# Fitting a nanobody to a MarR family regulator

This site posed a mixed chemical problem. A binder had to cover a loop bearing an exposed phenylalanine while also meeting helices where greasy and charged side chains lay together. The target was a MarR family EPS-associated transcriptional regulator from Pseudomonadota, and the binder was a nanobody. However plausible they seem, all structures and binding effects here were computed, never measured.

Target sequence: MTSRQAKIQEDTNYRVMRMLEENPDLTQRELAEKLGVSVGGLNYCLKALTEKGLVKMQNFANSKNKFGYVYVLTPRGIAEKAQLTGNFLKRKMEEYEALKAEIEALKKEVTKKPQQQESR

Starting nanobody: QVQLVESGGGLVQAGGSLRLSCGASGTDIDFYNMGWYRQASGKQRELVASILGIGFTNYADSVKGRFTISRDNAKNTVYLQMNSLKPEDTAVYYCKALEYSRDDVVDYWGQGTQVTVSS

Computed backbone of the complex, before any changes:
Amino acid sequence: MTSRQAKIQEDTNYRVMRMLEENPDLTQRELAEKLGVSVGGLNYCLKALTEKGLVKMQNFANSKNKFGYVYVLTPRGIAEKAQLTGNFLKRKMEEYEALKAEIEALKKEVTKKPQQQESR
Amino acid sequence: QVQLVESGGGLVQAGGSLRLSCGASGTDIDFYNMGWYRQASGKQRELVASILGIGFTNYADSVKGRFTISRDNAKNTVYLQMNSLKPEDTAVYYCKALEYSRDDVVDYWGQGTQVTVSS
């Protein structure tokens, strides 16, 4: 896994943990929709987080539906999410600076391009 | 809208093997926790095996080590590999898909496939 892919995966995992913390009752469909990711990508993250003990499955179903689960953060997951907040913010600030630079370049292009003589 | 169709049932000698398939249409099985149930004549329907959207599996004690549930998301299909079959495994096998929403539980059932294990 490249360094860039590892950072993207870390950010995705962070977004999943944050959404679970804010919305503890969501289904996998609802999580995927709110995060704007494929269900396959979400399931990969949930599996990894569950295997690491950062997320646990909580049975939501009555006895009739023995394999109905929602996903919740563990205390370790809350702590890990808190530790990742700084990294996530740093990467978002980098994205902001890159976007800011692009916008500044576009602004120069607009003011630099030849324009019709002001006339009439 | 969602439809589940089981196949692969039949008559088999004790000690033999069968693979059941549950093909889904109208949805992507990735959204669902999937399960296989069975119902022997005169008995209540019982959960045999389940596989979650994230891939974790669970089995009834009576089938552990003999049955394996799996999914192929590209084919939108769930399988039940049944090995070392016993006459006690004779039943109609049903596929079930389960999704939780915020305030509701939605489930879907297939029509079932007969498995008969002769001694």
């Amino acid at each position: 896994m490249t360094s860039r892919q590892a950072k993207i995966q870390e950010d995705t995992n962070y977004r999943v943990m944050r959404m679970l913390e804010e919305n503890p009752d969501l289904t996998q469909r609802e999580l995927a929709e709110k995060l704007g990711v494929s269900v396959g990508g979400l399931n990969y993250c949930l599996k990894a987080l569950t295997e690491k003990g950062l997320v646990k499955m909580q049975n939501f179903a009555n006895s009739k539906n023995k394999f109905g689960y929602v996903y919740v953060l563990t205390p370790r997951g809350i702590a890990e999410k808190a530790q990742l907040t700084g990294n996530f913010l740093k990467r978002k600030m980098e994205e902001y600076e890159a976007l800011k630079a692009e916008i500044e370049a576009l602004k120069k292009e607009v003011t630099k391009k030849p324009q019709q003589q002001e006339s009439r | 809208q969602v439809q589940l169709v089981e196949s692969g049932g039949g008559l088999v000698q004790a000690g033999g093997s069968l693979r059941l398939s549950c093909g889904a249409s109208g949805t992507d099985i990735d959204f669902y926790n999937m399960g296989w149930y069975r119902q022997a004549s005169g008995k209540q329907r019982e959960l045999v095996a389940s596989i979650l959207g994230i891939g974790f599996t669970n089995y009834a004690d009576s089938v552990k080590g003999r049955f394996t549930i799996s999914r192929d998301n590209a084919k939108n299909t769930v399988y039940l590999q049944m090995n070392s079959l016993k006459p006690e495994d004779t039943a109609v096998y049903y596929c079930k898909a389960l999704e939780y929403s915020r305030d509701d539980v939605v489930d879907y059932w297939g029509q079932g496939t007969q498995v008969t294990v002769s001694s």

Numbering runs sequentially along each chain, without an antibody scheme. Each candidate was built on the best design so far, called the reference. Swapped residues always belong to the binder, and the partners they touched belong to the target.

## The helical face and the CDR3 edge

The first candidate combined Phe31 to Tyr in CDR1 with Phe56 to Trp in CDR2. Phe31 had rested on Arg29 and Val39, and Phe56 on Lys47, Thr50, Glu51 and Met57. When both swaps entered the reference, predicted binding declined sharply. No reliable pose emerged, perhaps because tryptophan was too bulky, though neither swap was isolated here.

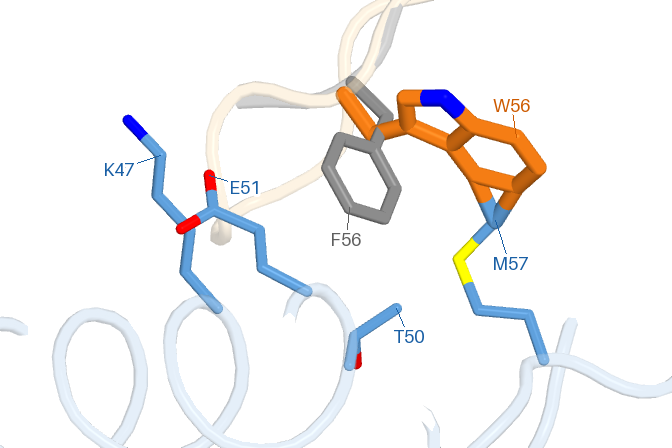
Phe56 to Trp beside target Lys47, Thr50, Glu51 and Met57, with the old side chain gray, the new orange and target residues blue. Dashes in these pictures mark polar contacts in a single prediction; the text goes by what most predictions agree on, which may be fewer bonds.

Next came Tyr100 to Pro and Asp103 to Ser in CDR3. Tyr100 had touched Phe60 and Gly68, while Asp103 had no steady partner. Judged against the reference, the modelled hold was firmer, and both swaps were kept. Pro100 lay on Gly68 and Tyr69, Ser103 grazed Asp25, and binder Arg102 gained Pro24 and Val70. Proline may have stiffened the loop, or losing a negative charge near Asp25 may have helped.

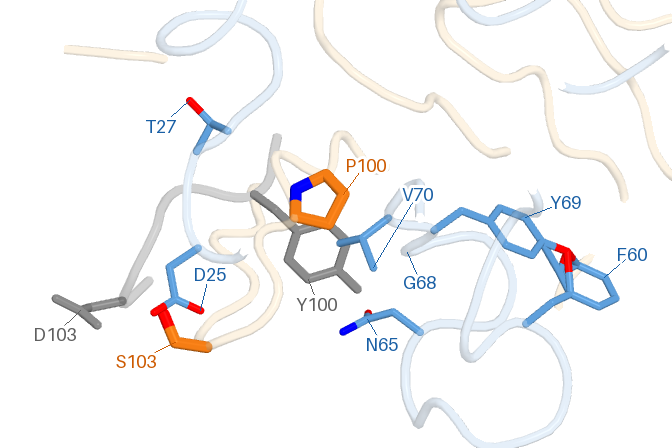
Tyr100 to Pro and Asp103 to Ser near target Asp25, Phe60, Gly68 and Tyr69.

Ile54 to Leu was paired with Ser103 to Gly. Ile54, in CDR2, had nestled against Asn43, Leu46, Lys47 and Tyr71, while Ser103 only brushed Asp25. For this variant, binding probably deteriorated badly. The complex could not be placed with confidence; altered branching or a floppier CDR3 could have been responsible.

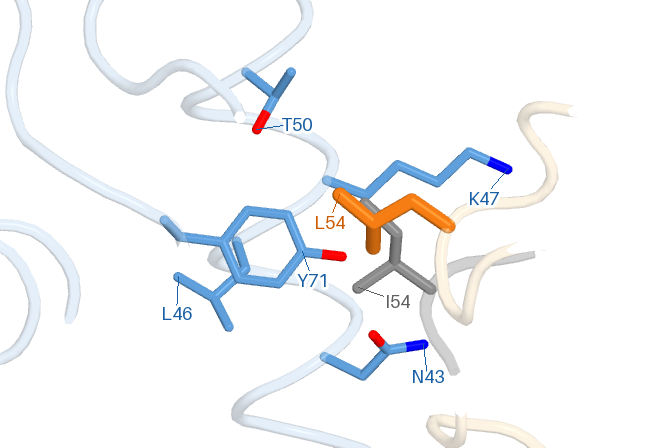
Ile54 to Leu among target Asn43, Leu46, Lys47 and Tyr71.

Phe31 to Tyr was then tried alone, at the ring lying on Arg29 and Val39. With this swap introduced, predicted binding improved, and Tyr31 joined the reference. Its partners were unchanged, so the contacts did not explain the gain, although a hydroxyl may suit a partly polar edge. The result pointed to Trp56 as the first candidate's likelier problem.

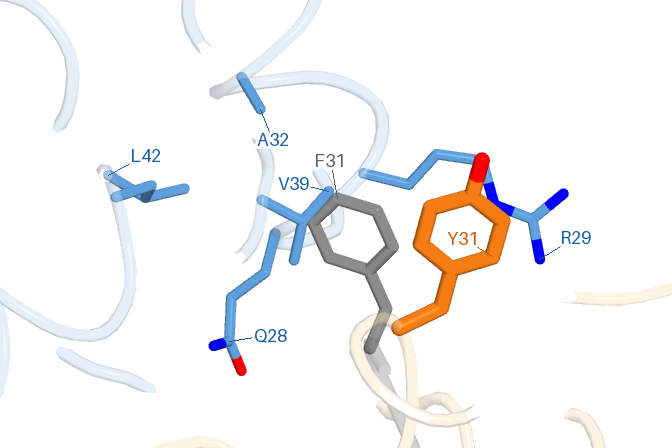
Phe31 to Tyr beside target Arg29 and Val39.

## The Phe67 loop and the neighbouring helices

Leu98 to Tyr changed a CDR3 residue that had packed against Asn65, Phe67 and Gly68. Against the reference, the computed hold was far looser. No dependable pose remained, suggesting that a rigid ring fitted poorly beside this loop.

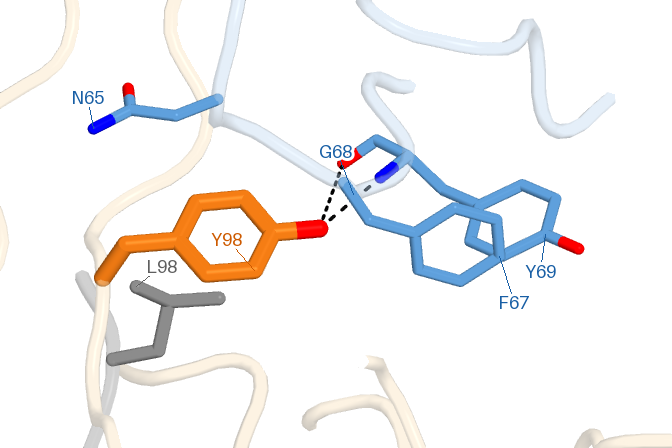
Leu98 to Tyr beside target Asn65, Phe67 and Gly68.

Ile54 to Arg came with Ser101 to Thr. Ile54 had occupied its patch around Leu46 and Tyr71, and Ser101 had skimmed Asp25, Thr27 and Val70. Binding probably deteriorated greatly for this pair. The pose was uncertain, and a long positive side chain near Lys47 was a plausible cause.

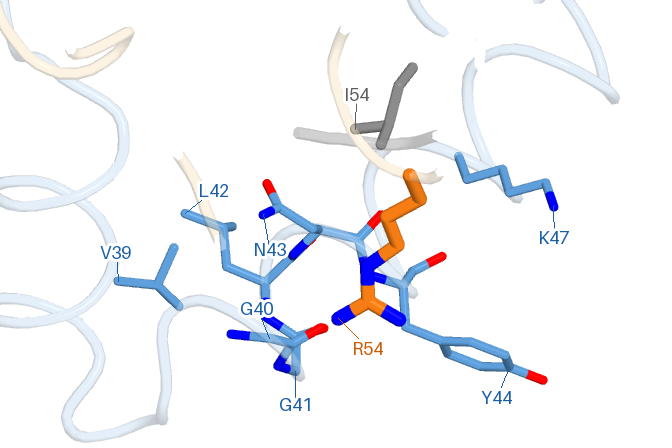
Ile54 to Arg, laid onto the earlier design's pose, near target Val39, Asn43, Tyr44 and Lys47.

Lys96 to Asn shortened a CDR3 side chain that had hydrogen-bonded to Asn65 and lain against Phe67. When it entered the reference, predicted binding fell steeply. No convincing complex formed. Asparagine can hydrogen-bond too, but probably lacked lysine's reach and the hydrocarbon stem that covered the ring.

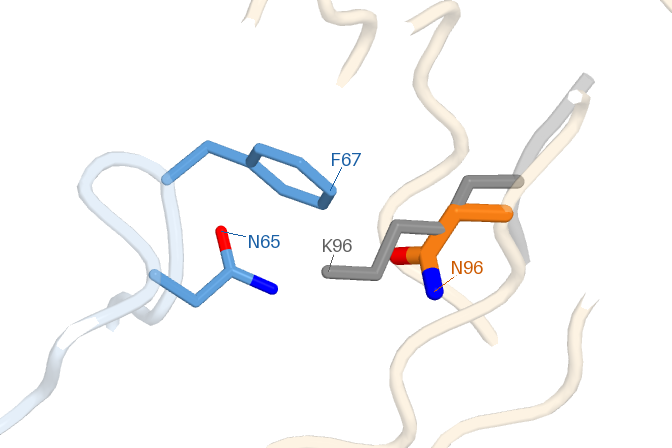
Lys96 to Asn beside target Asn65 and Phe67.

Another candidate joined Tyr31 to Leu with Leu98 to Arg. Tyr31 had covered Arg29 and Val39, and Leu98 had met Asn65, Phe67 and Gly68. Judged against the reference, its modelled grip was much weaker. With no trustworthy pose, either the missing ring or the charge beside Phe67 could have mattered.

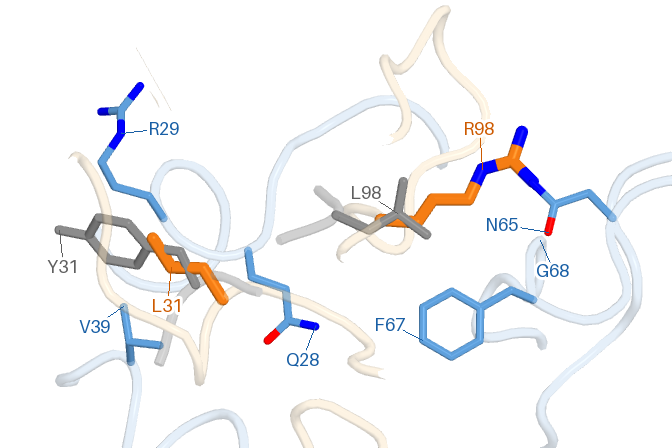
Tyr31 to Leu and Leu98 to Arg near target Arg29, Val39, Asn65 and Phe67.

## CDR2 and the flanking contacts

Ile54 to His was combined with Val105 to Gln in CDR3. Ile54 had contacted Asn43, Leu46, Lys47 and Tyr71, while Val105 had only grazed Asn65. For this variant, binding probably worsened greatly. His54 added Met57 and a hydrogen bond to Tyr71, and Gln105 bonded to the Gly68 backbone. However, binder Phe56 lost Lys47 and Thr50, and Pro100 lost Gly68. The new bonds apparently did not repay the disturbed packing.

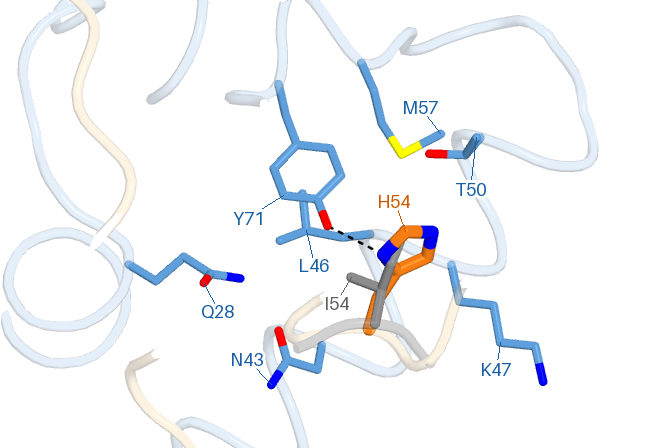
Ile54 to His among target Asn43, Leu46, Lys47, Met57 and Tyr71.

Gly35 to Ser accompanied Ile54 to Phe. Gly35, in CDR1, had lain just within reach of Phe67, and Ile54 against Asn43, Leu46, Lys47 and Tyr71. Once these were introduced, predicted binding dropped heavily. No firm pose was found; both swaps added volume, and either might have crowded its surroundings.

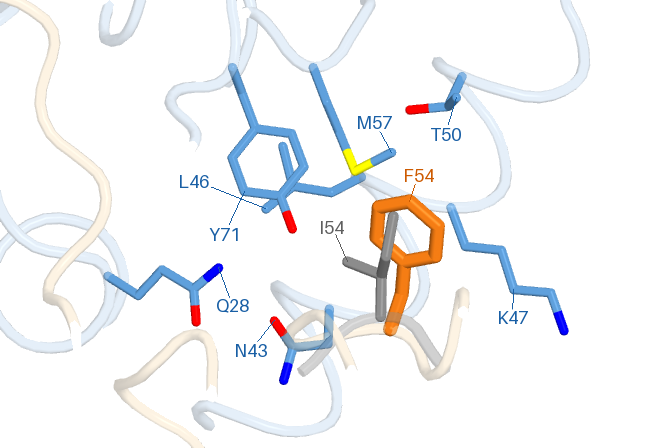
Ile54 to Phe among target Asn43, Leu46, Lys47 and Tyr71.

Gly35 to Ala was tried with Glu99 to Ile in CDR3. Gly35 had brushed Phe67, while Glu99 had touched Thr27 and formed a salt bridge with Arg29. Relative to the reference, the computed hold was far looser. The pose was unresolved. Isoleucine cannot pair with arginine's charge, though Ala35 may also have contributed.

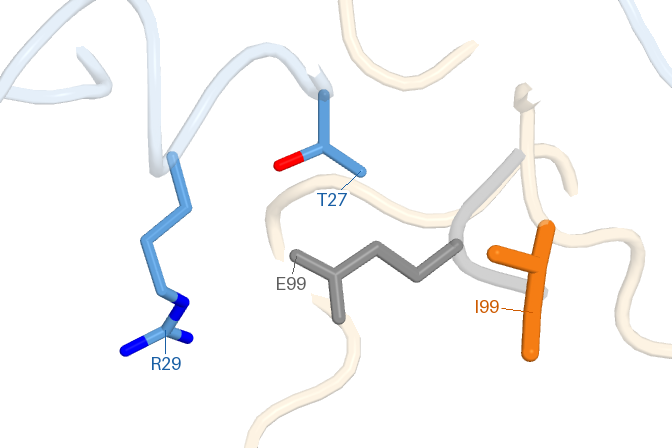
Glu99 to Ile beside target Thr27 and Arg29.

Asn33 to Thr in CDR1 came with Phe56 to Arg. Asn33 had packed on Phe67 and hydrogen-bonded to its backbone, and Phe56 had covered Lys47, Thr50 and Met57. For this candidate, binding probably deteriorated severely. No reliable placement emerged. Threonine may have missed the backbone bond, or Lys47 may have repelled arginine.

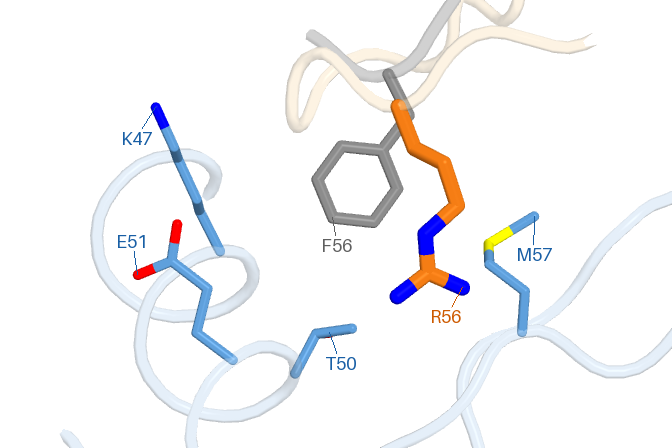
Phe56 to Arg near target Lys47, Thr50, Glu51 and Met57.

Gly53 to Ser in CDR2 was paired with Asp104 to Thr in CDR3. The Gly53 backbone had hydrogen-bonded to Asn43, while Asp104 had no lasting contact. When both entered the reference, predicted binding improved, and they were carried forward. Ser53 bonded to Gln28 instead, and Thr104 remained without a partner. The new bond was a plausible cause, but removing the charge could also have helped.

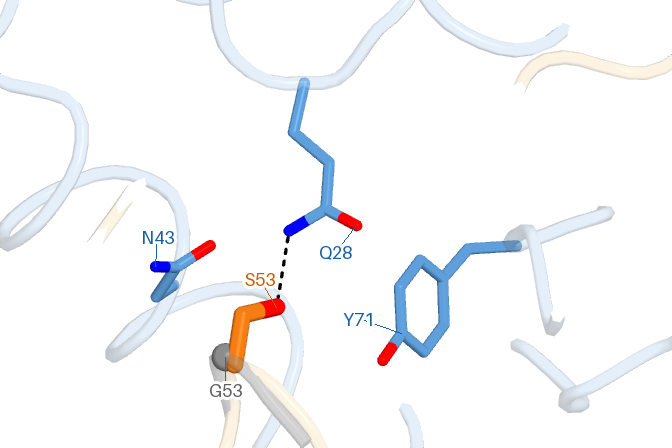
Gly53 to Ser near target Gln28, Asn43 and Tyr71.

Ile54 to His then appeared alone, where isoleucine now touched Asn43, Lys47 and Tyr71. Judged against the updated reference, the modelled hold was much looser. This time no credible pose was found, suggesting that a flat, polar ring could not stand in for a compact hydrocarbon.

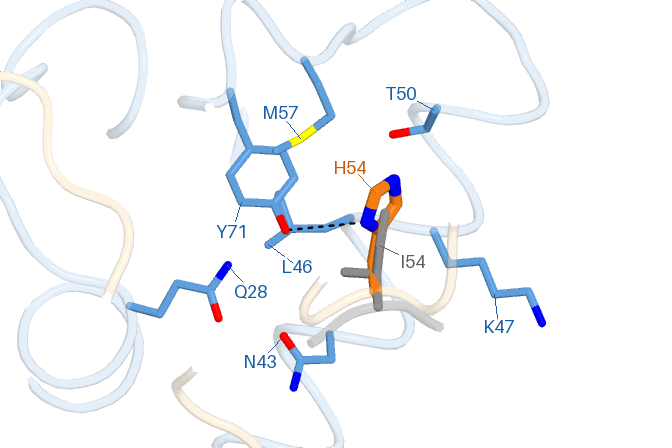
Ile54 to His near target Gln28, Asn43, Lys47 and Tyr71.

## The pocket around Phe67 and the CDR1 edge

Gly35 to Ser returned with Leu98 to Phe. Gly35 had skirted Phe67, and Leu98 had pressed on Asn65 and Phe67. For this variant, binding probably suffered greatly. No pose was dependable. Crowding by a ring would fit the earlier Tyr98 result, but Ser35 could have shared the blame.

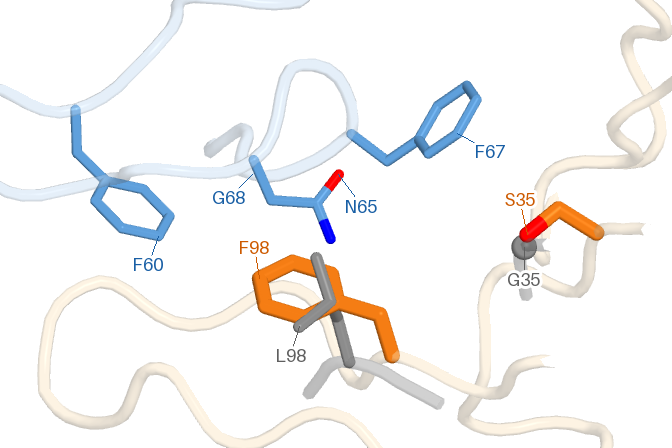
Leu98 to Phe and Gly35 to Ser near target Phe60, Asn65, Phe67 and Gly68.

Ser50 to Gly removed a small CDR2 side chain that had packed on Phe67. With this swap introduced, predicted binding declined steeply. Gly50 scarcely reached the ring. Binder Leu52 gained Phe67 and Ile54 regained Leu46, but Lys96 lost Phe67 and Pro100 lost Val70. Even this small gap seemed to unsettle the pocket.

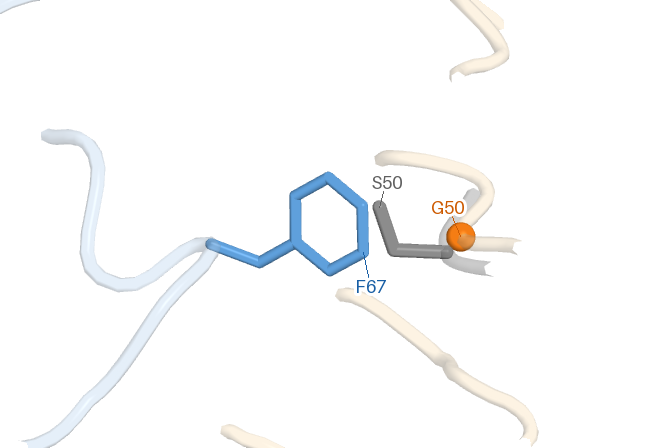
Ser50 to Gly beside target Phe67.

Ile54 to Thr was combined with Leu98 to Met. Ile54 had met Asn43, Lys47 and Tyr71, and Leu98 had met Asn65 and Phe67. Against the reference, the computed grip was far weaker. Thr54 added Leu46 and a hydrogen bond to Tyr71, and Met98 added Gly68. Despite further gains in CDR3, binder Asp30 lost hydrogen bonds to Gly40 and Asn43, and Leu47 lost Lys66. The binder may have shifted, though the contacts hardly explained so large a fall.

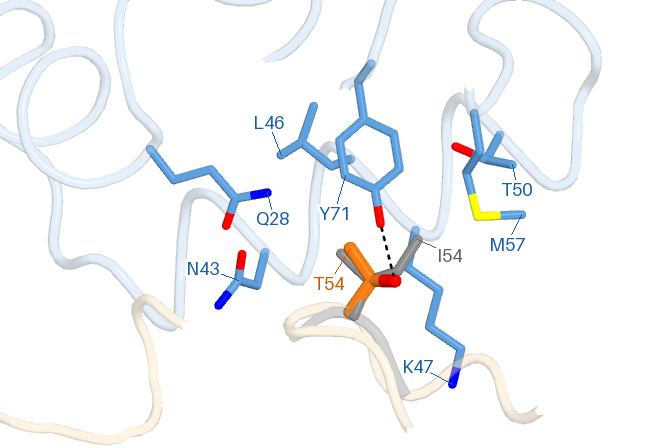
Ile54 to Thr among target Asn43, Leu46, Lys47 and Tyr71.

Asp30 to Leu changed a CDR1 residue that had hydrogen-bonded to the Gly40 backbone and to Asn43. For this variant, binding probably persisted about unchanged, and the reference kept Asp30. Leu30 packed on Gly40 and retained a bond from its own backbone to Asn43, so packing may have offset the lost side-chain bonds.

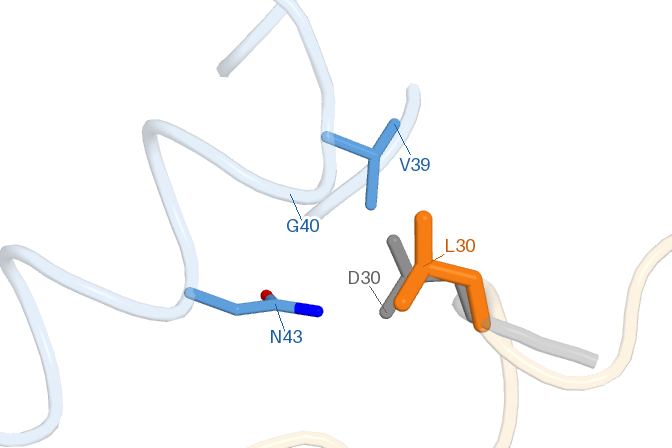
Asp30 to Leu near target Val39, Gly40 and Asn43.

Tyr31 to Gln came with Gly35 to Phe. Tyr31 had rested on Arg29 and Val39, and Gly35 had lightly touched Phe67. When both entered the reference, predicted binding declined sharply. No reliable complex emerged, and either the ring lost at position 31 or the bulk added at 35 could explain it.

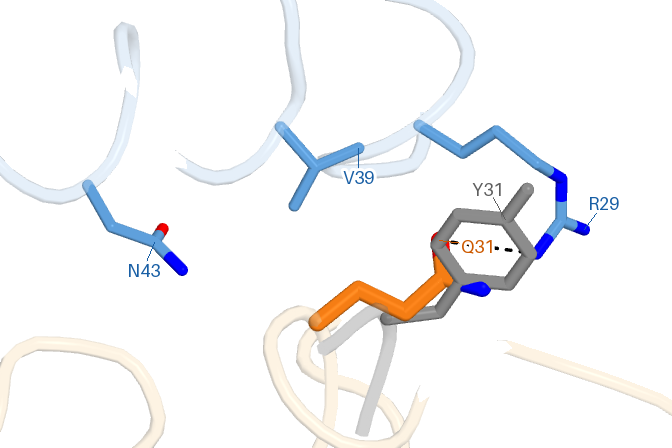
Tyr31 to Gln near target Arg29, Val39 and Asn43.

## The whole interface

The best design carried Phe31 to Tyr, Gly53 to Ser, Tyr100 to Pro, Asp103 to Ser and Asp104 to Thr. It was predicted to bind far better than the start, with a confidently modelled interface.

Final nanobody: QVQLVESGGGLVQAGGSLRLSCGASGTDIDYYNMGWYRQASGKQRELVASILSIGFTNYADSVKGRFTISRDNAKNTVYLQMNSLKPEDTAVYYCKALEPSRSTVVDYWGQGTQVTVSS

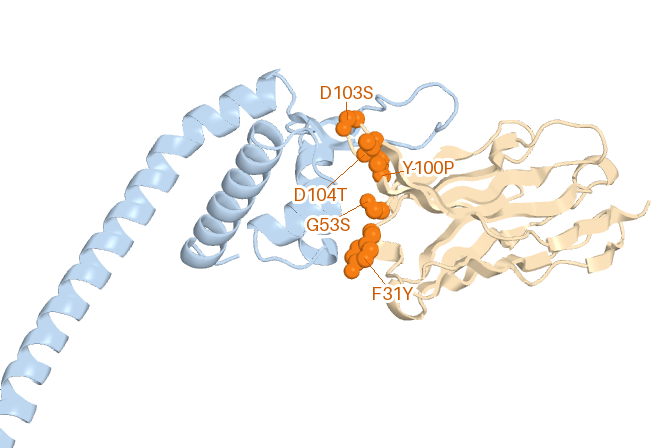
The final complex, with the target pale blue, the binder pale orange and side chains that differ from the start as orange spheres.

The predictions favored a close-fitting pocket for target Phe67, lined by binder Asn33, Tyr37, Leu47, Ser50, Lys96 and Leu98. Single swaps supported a small side chain at 50, a long lysine reaching Asn65 at 96, and leucine over tyrosine at 98. On the helices, they favored tyrosine at 31 and a branched hydrocarbon at 54, where every candidate replacing isoleucine fared much worse. Position 30 accepted aspartate or leucine.

Paired swaps gave weaker support for Phe56 against Met57, Glu99 opposite Arg29, Ser53 bonding to Gln28, Pro100, and neutral residues at 103 and 104. The predictions argued against enlarging Gly35, though it was never changed alone, against adding arginine near target Lys47 or Phe67, and against gaining new hydrogen bonds at the cost of established contacts.